Nanobody variants against a TatD family hydrolase

A lone arginine stood out at this site on a TatD family hydrolase from Enterobacteriaceae, set among hydrophobic strands and glycine-containing loops. The binder was a 113-residue nanobody. All structures and outcomes here were computed, not measured.

Target sequence: IFTWLVTTSPKAFQATSHVLKKHNSVLISPGLDPEIVADRFQELEMLLKLIQNVAVVGEVGLDGSKRYSTSYAMQLRVFSEVVRKCHDVGGRVMSIHSRQAVPDVLATLKAFPSHGIPILHWFTGSVTELRDASSQGCWFSIG

Starting nanobody: QVQLQESGGGLVQAGGSLRLSCAASGNIQDFAAMGWYRQAPGKEREFVAAIFIFDLTKYADSVKGRFTISRDNAKNTVYLQMNSLKPEDTAVYYCASNTLSYWGQGTQVTVSS

Predicted structure:
Amino acid sequence: IFTWLVTTSPKAFQATSHVLKKHNSVLISPGLDPEIVADRFQELEMLLKLIQNVAVVGEVGLDGSKRYSTSYAMQLRVFSEVVRKCHDVGGRVMSIHSRQAVPDVLATLKAFPSHGIPILHWFTGSVTELRDASSQGCWFSIG
Amino acid sequence: QVQLQESGGGLVQAGGSLRLSCAASGNIQDFAAMGWYRQAPGKEREFVAAIFIFDLTKYADSVKGRFTISRDNAKNTVYLQMNSLKPEDTAVYYCASNTLSYWGQGTQVTVSS
């Protein structure tokens, strides 16, 4: 039995991993949460290096809501680089934030088909978007 | 250092089945993913199937419904069950770790018509 703890930034991942390295029932993933991308964009290169040596990636993705709309282009660049890296290294399991951005998340995943296993976290999209994501092989999680 | 060794290949008639095994010298639970790839003469190596953490799996469209990837952690082995084999499945099949680019030496599968 494992608890999957997603992190919001590469530095949070490193600090959390150091504290929890003796807990073999906790799986920790490096991420760069779209909600903080405007503040933490410079950590992207660290995230890309971490992806090489981990089984899970997250939280990553896009948030198209008004609160985060001014950083959306930066979010898309980050997410595209992450998905491309996952593709280049043969795939990872990803926890993906997709609020009000499902079409762009799916397009990005499709552009890099060896990305691995996408899991859409707290999915809030339309029925059409759910159908599209499912047909592309996405999984879904609550919480 | 990780070593991967494939076995289970052979000659089989179309419609038949084979089970490939990939024995690992390292702990396969530590890998991000383990996968099977294949290469036919004169073609590039292509993805066949992968098994990820949580036993999540992904398959190439050409093998979905016919091939099943699985693993046995106690035996440190990944399997590829191949059913309903077709002549176009003829290839050398390689086991690989997706994290560190470790590859086996390959096992030949030949499907006669």

Numbering ran sequentially along each chain, without an antibody scheme. In the starting model, binder A32 lay against target A55 and R92, while CDR2 residues F52, I53, F54 and L56 covered a largely hydrophobic surface. All mutations were in the nanobody, each variant being built on and compared with the working design, the best so far.

Once A50H/K58R was made, the nanobody was predicted to grip the target more loosely than the starting design. A50 had no steady contact, and H50 only grazed target G90. K58 had hydrogen-bonded to the backbone of target P113 and G116, whereas R58 simply rested on target I117. Losing those bonds may have been the cost.

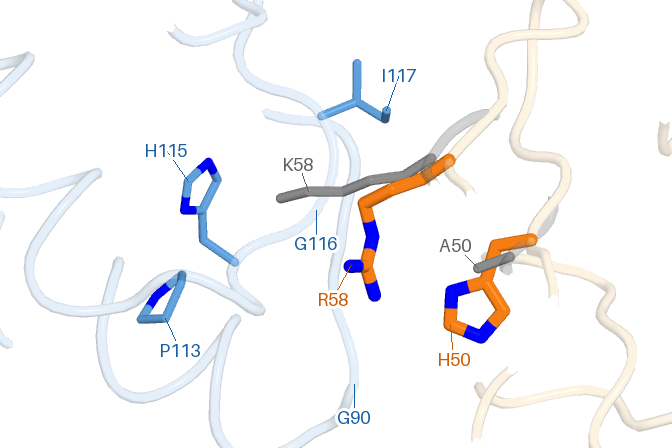
A50H and K58R near target G90, P113, G116 and I117, with old side chains gray, new ones orange and target residues blue. Here and below, any dashes link polar atoms that lie close in one sampled model; some don't hold up in repeat predictions, and the text doesn't count them.

With K58R/T99N, predicted binding improved. This time R58 kept the lysine's backbone bonds and also packed against target H115 and G116. In CDR3, T99 had hardly reached target Q52 and R92, but the amide-bearing N99 hydrogen-bonded to R92 and the Q52 backbone and leaned on target V89. Either mutation could have helped, and the pair became the working design.

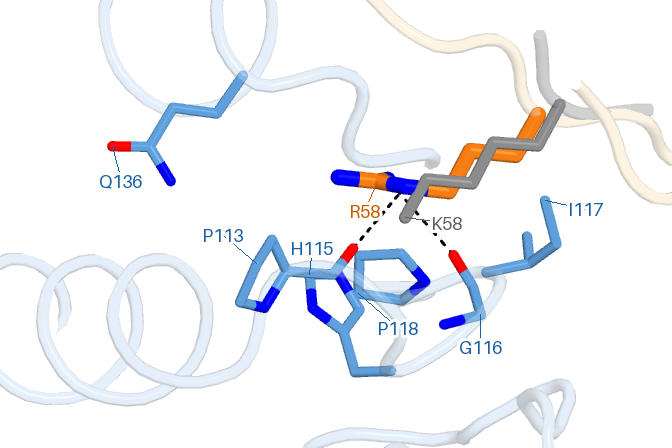
K58R beside target P113, H115, G116 and I117.

In terms of predicted binding, A50H/I53V made the nanobody inferior to the working design. H50 again only brushed target G90, and the smaller V53 kept the isoleucine's contacts with target L27, A55 and V93. Binder F54 gained packing, but N99 lost both hydrogen bonds and L100 left target V89, so the penalty may have arisen in CDR3.

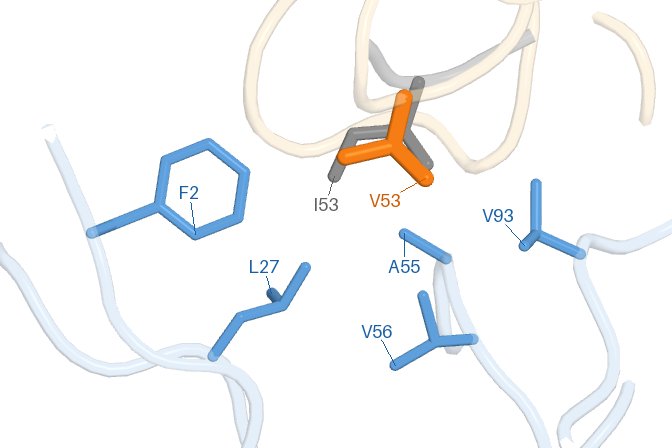
I53V facing target L27, A55 and V93.

Once A32I/A33T was made, the modelled grip loosened. A32 had packed against target A55 and R92, yet the larger I32 scarcely met A55. T33, like the alanine before it, only skimmed target G90 and G91. The branched side chains apparently fitted this stretch of CDR1 less well.

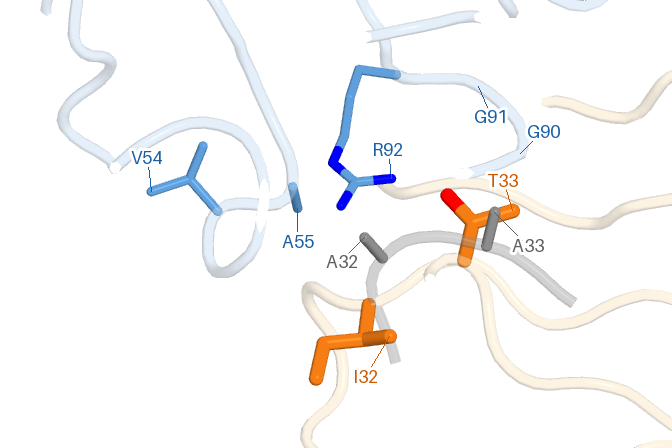
A32I and A33T near target A55, G90, G91 and R92.

With I53L/L56F/R58P, predicted binding weakened sharply, and no reliable pose emerged. L56 had packed against target V93, I117 and W139, next to the patch under I53. Proline could not have supplied the hydrogen bonds of R58 and may have distorted the backbone, but the three effects could not be separated.

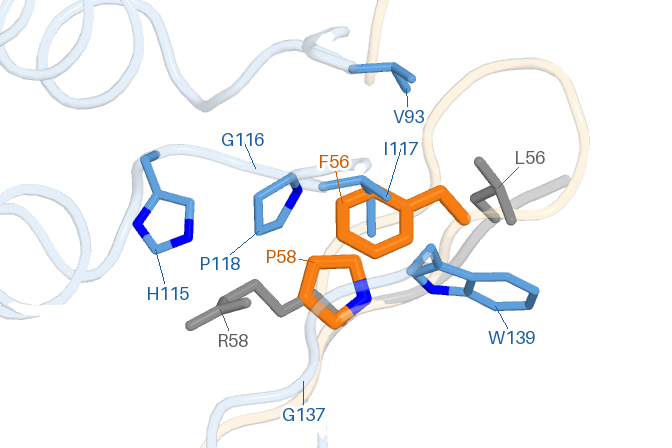
L56F and R58P laid onto the earlier pose, near target V93, G116, I117 and W139.

For predicted binding, A50H/F52G/I53V left the nanobody far inferior to the working design, with no dependable placement on the target. F52 had spanned target G91, R92, V93, G116 and I117. Removing its ring while shortening I53 plausibly left too little hydrophobic bulk at the center.

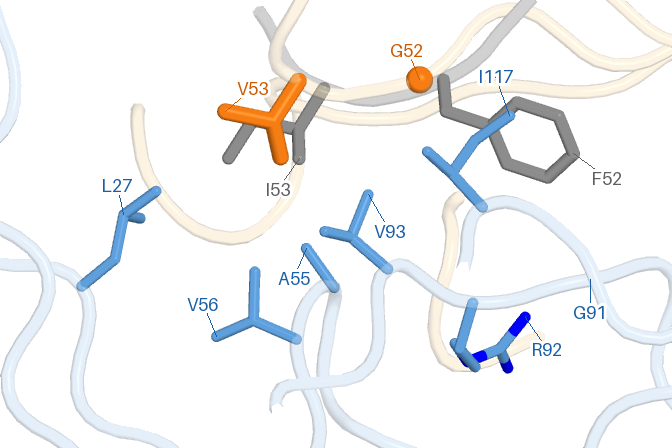
F52G and I53V near target L27, A55, R92, V93 and I117.

Once A33L/A50H/F52G was made, the nanobody was expected to hold the target more tightly. G52 hardly touched target V93 and I117, but L33 reached target G91, R92 and I117, taking over much of the ring's surface. H50, previously an idle alanine, hydrogen-bonded to the target G90 backbone and packed against target S114, G116 and I117. Binder T57 gained a backbone bond to target W139 and R58 a bond to target H115, although I53, F54 and L56 each shed some packing.

Removing the ring seemed to make room for histidine, provided the neighbors supplied enough bulk. The previous variant had differed only in having A33 and V53, so L33, I53 or both mattered. This became the working design.

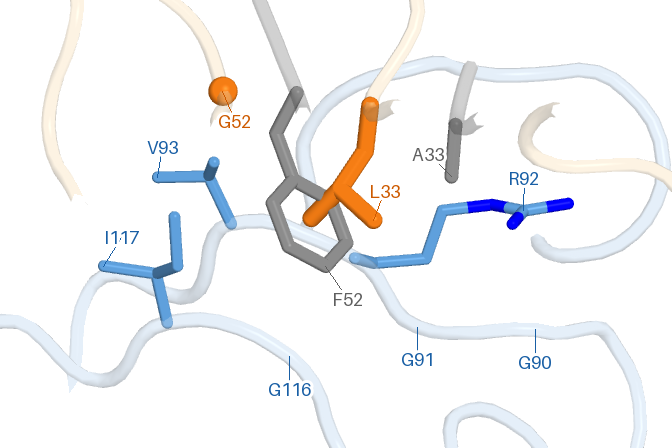
A33L and F52G against target G91, R92, V93 and I117.

With L33I/F54N, computed binding fell steeply, and the pose became uncertain. F54 had only grazed target W4, whereas L33 had sat centrally on target G91, R92 and I117. Isoleucine branches closer to the backbone and may have fitted poorly there, though F54N could also have contributed.

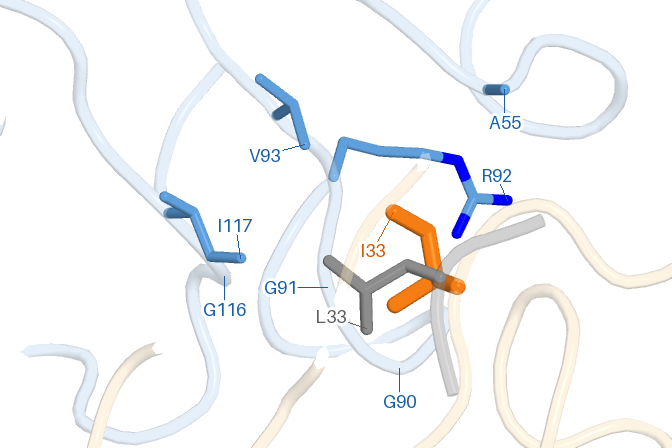
L33I laid onto the earlier pose, near target G91, R92 and I117.

As a predicted binder, L33W/G52I was far inferior to the working design and found no convincing pose. Both mutations added bulk where L33 already met target G91, R92 and I117 and G52 lay close to target V93 and I117. Crowding was a likely explanation.

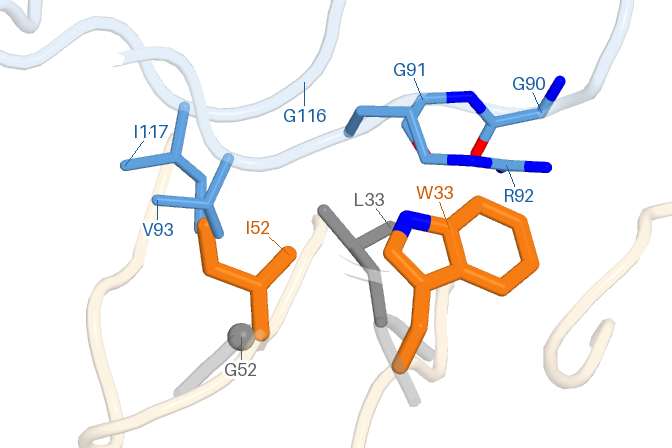
L33W and G52I laid onto the earlier pose, near target G91, R92, V93 and I117.

Once L56R/N98E was made, the predicted grip was much looser, with no trustworthy pose. L56 had nestled against target I117, I119 and W139, a hydrophobic patch probably ill suited to a charge. N98 had packed on target R92 and bonded to it through its own backbone. Offering that arginine an acidic partner did not rescue the pair.

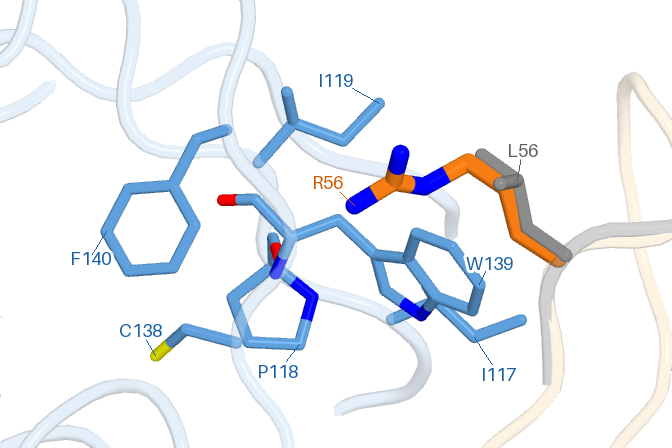
L56R laid onto the earlier pose, near target I117, I119 and W139.

With G52F/R58K, modelled binding weakened greatly and the pose shifted. The restored F52 covered target G91, R92, V93 and I117, while L33 lost target G91 and I117 and H50 lost target S114. K58 only rested on target I117, without the arginine's hydrogen bonds. Both residues had worked at the start, so the ring probably now competed with L33 and H50 for space.

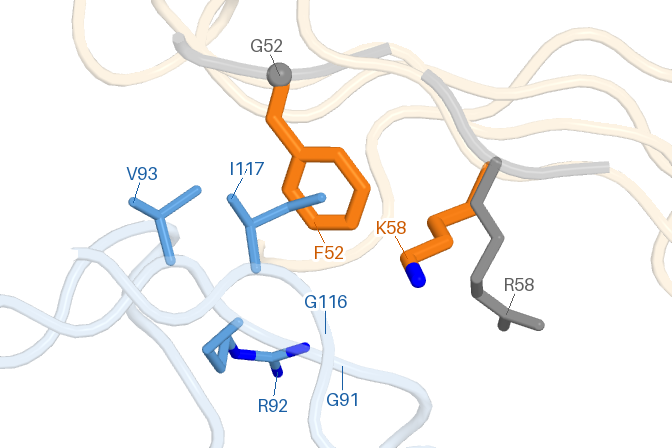
G52F and R58K near target G91, R92, V93 and I117, with the old binder laid onto the new pose.

In predicted binding, R58L/N98R fell far below the working design. L58 preserved packing against target H115, P118 and G137 but lost the hydrogen bonds to target P113, H115 and G116. R98 gave up the asparagine's backbone bond to target R92, bonded to the target V54 backbone instead, and brought its positive charge close to R92. Both the missing bonds and repulsion could have hurt.

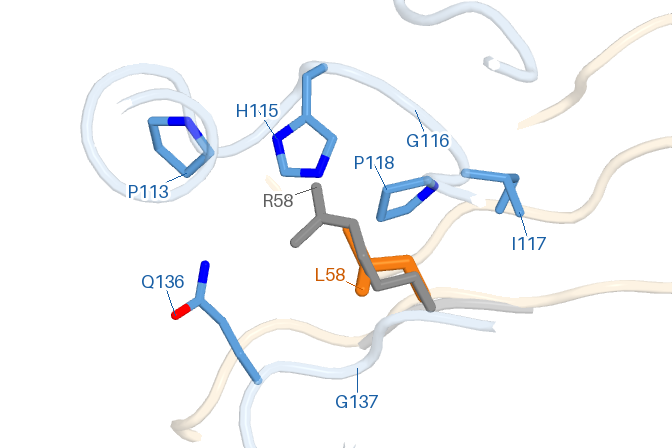
R58L beside target P113, H115, G116, P118 and G137.

Once F31L/T57D was made, the computed grip tightened. F31 had packed on target F2, while L31 had no steady contact, and D57 retained the threonine's backbone bond to target W139. H50 gained a hydrogen bond to the target G116 backbone, though both it and L33 lost target I117. The mutated residues' own contacts did not explain the gain. The pair was carried into the working design.

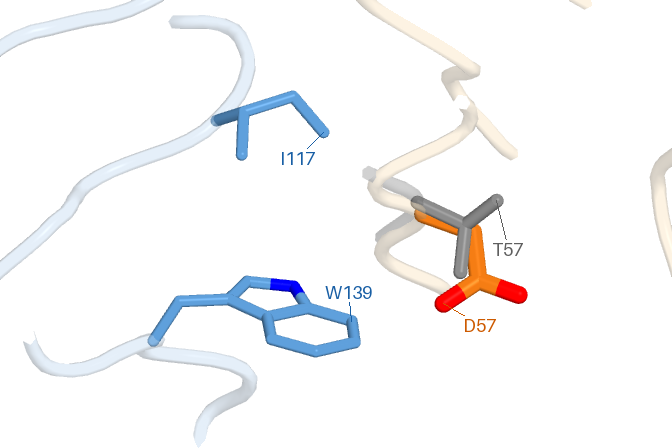
T57D near target I117 and W139.

With L33E/S97G, predicted binding dropped sharply and no credible pose remained. L33 had packed against target G91 and R92, and S97 had just brushed target G90. Glutamate might have paired with R92, but this position seemed to need leucine's nonpolar shape. Glycine may also have loosened CDR3.

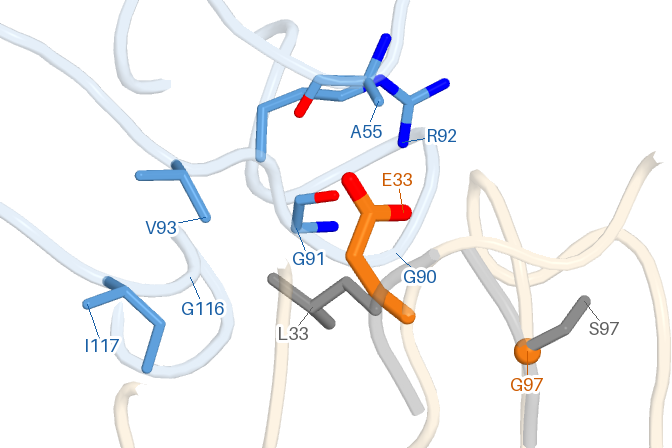
L33E and S97G laid onto the earlier pose, near target G90, G91 and R92.

For expected binding, Q29Y/D57T made the nanobody inferior to the working design. Position 29 stayed marginal, moving from target N53 and V54 to A55, and T57 kept the backbone bond to target W139. L33 and H50 regained target I117, but H50 lost its bond to target G116 and R58 left target P118. This largely reversed the changes seen with F31L/T57D, suggesting that aspartate influenced how its neighbors sat.

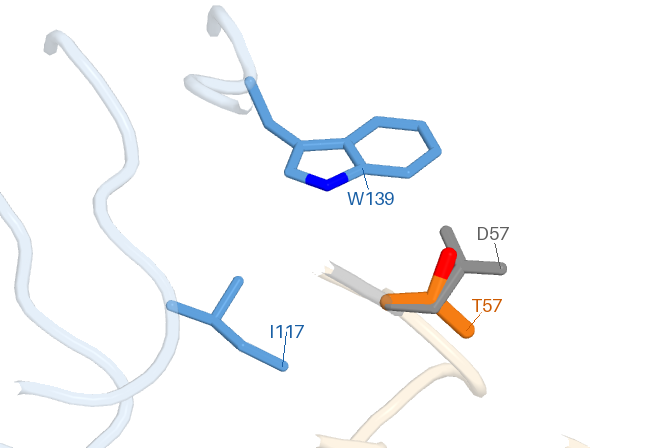
D57T near target I117 and W139.

Once I53L/D57F/N98D was made, the nanobody was predicted to grip far more loosely, in a different pose. Position 53 moved from target V93 to A55. F57 lost the bond to target W139 and barely reached target G90, while D98 lost the hold on target R92 and had no steady contact. With the whole binder displaced, no single mutation could be blamed.

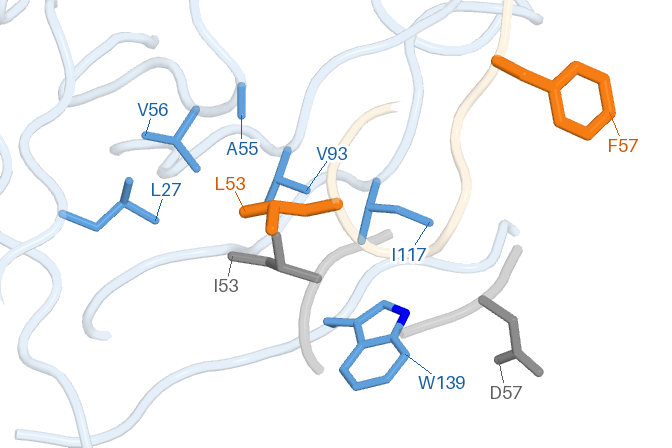
I53L and D57F near target A55, V93, I117 and W139.

The best design overall carried F31L/A33L/A50H/F52G/T57D/K58R/T99N. Its predicted binding was far better than that of the start, and its modelled interface was confident.

Final nanobody: QVQLQESGGGLVQAGGSLRLSCAASGNIQDLALMGWYRQAPGKEREFVAHIGIFDLDRYADSVKGRFTISRDNAKNTVYLQMNSLKPEDTAVYYCASNNLSYWGQGTQVTVSS

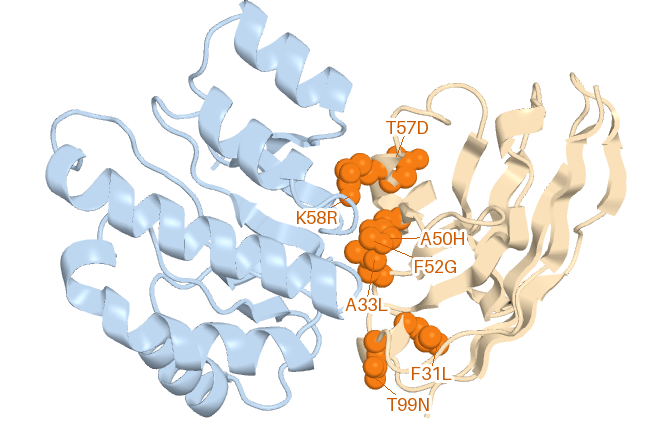
The final complex, with the target pale blue, the binder pale orange and side chains that differ from the start as orange spheres.

The predictions favored a binder that combined fitted hydrophobic packing with hydrogen bonds to the target loop from P113 to G116. Binder R58 and H50 supplied those bonds, with framework Y37 and F47 packing alongside. Leucine at 33 covered target G91 and R92, together with a glycine at 52 that apparently left room for L33 and H50. Aliphatic I53 met target V93, L56 met target I117, I119 and W139, and L100 met target V89 and G90. Binder D57 and N98 bonded through their backbones to target W139 and R92, and framework K64 bonded to the target S135 backbone.

The predictions disfavored bulk at 52 once L33 and H50 were present, replacing leucine at 33 or 56, losing the hydrogen bonds at 58, and a charge of either sign at 98. Every variant combined mutations, so these preferences remained inferences, but target R92 appeared better served by packing and a backbone hydrogen bond than by an added acid.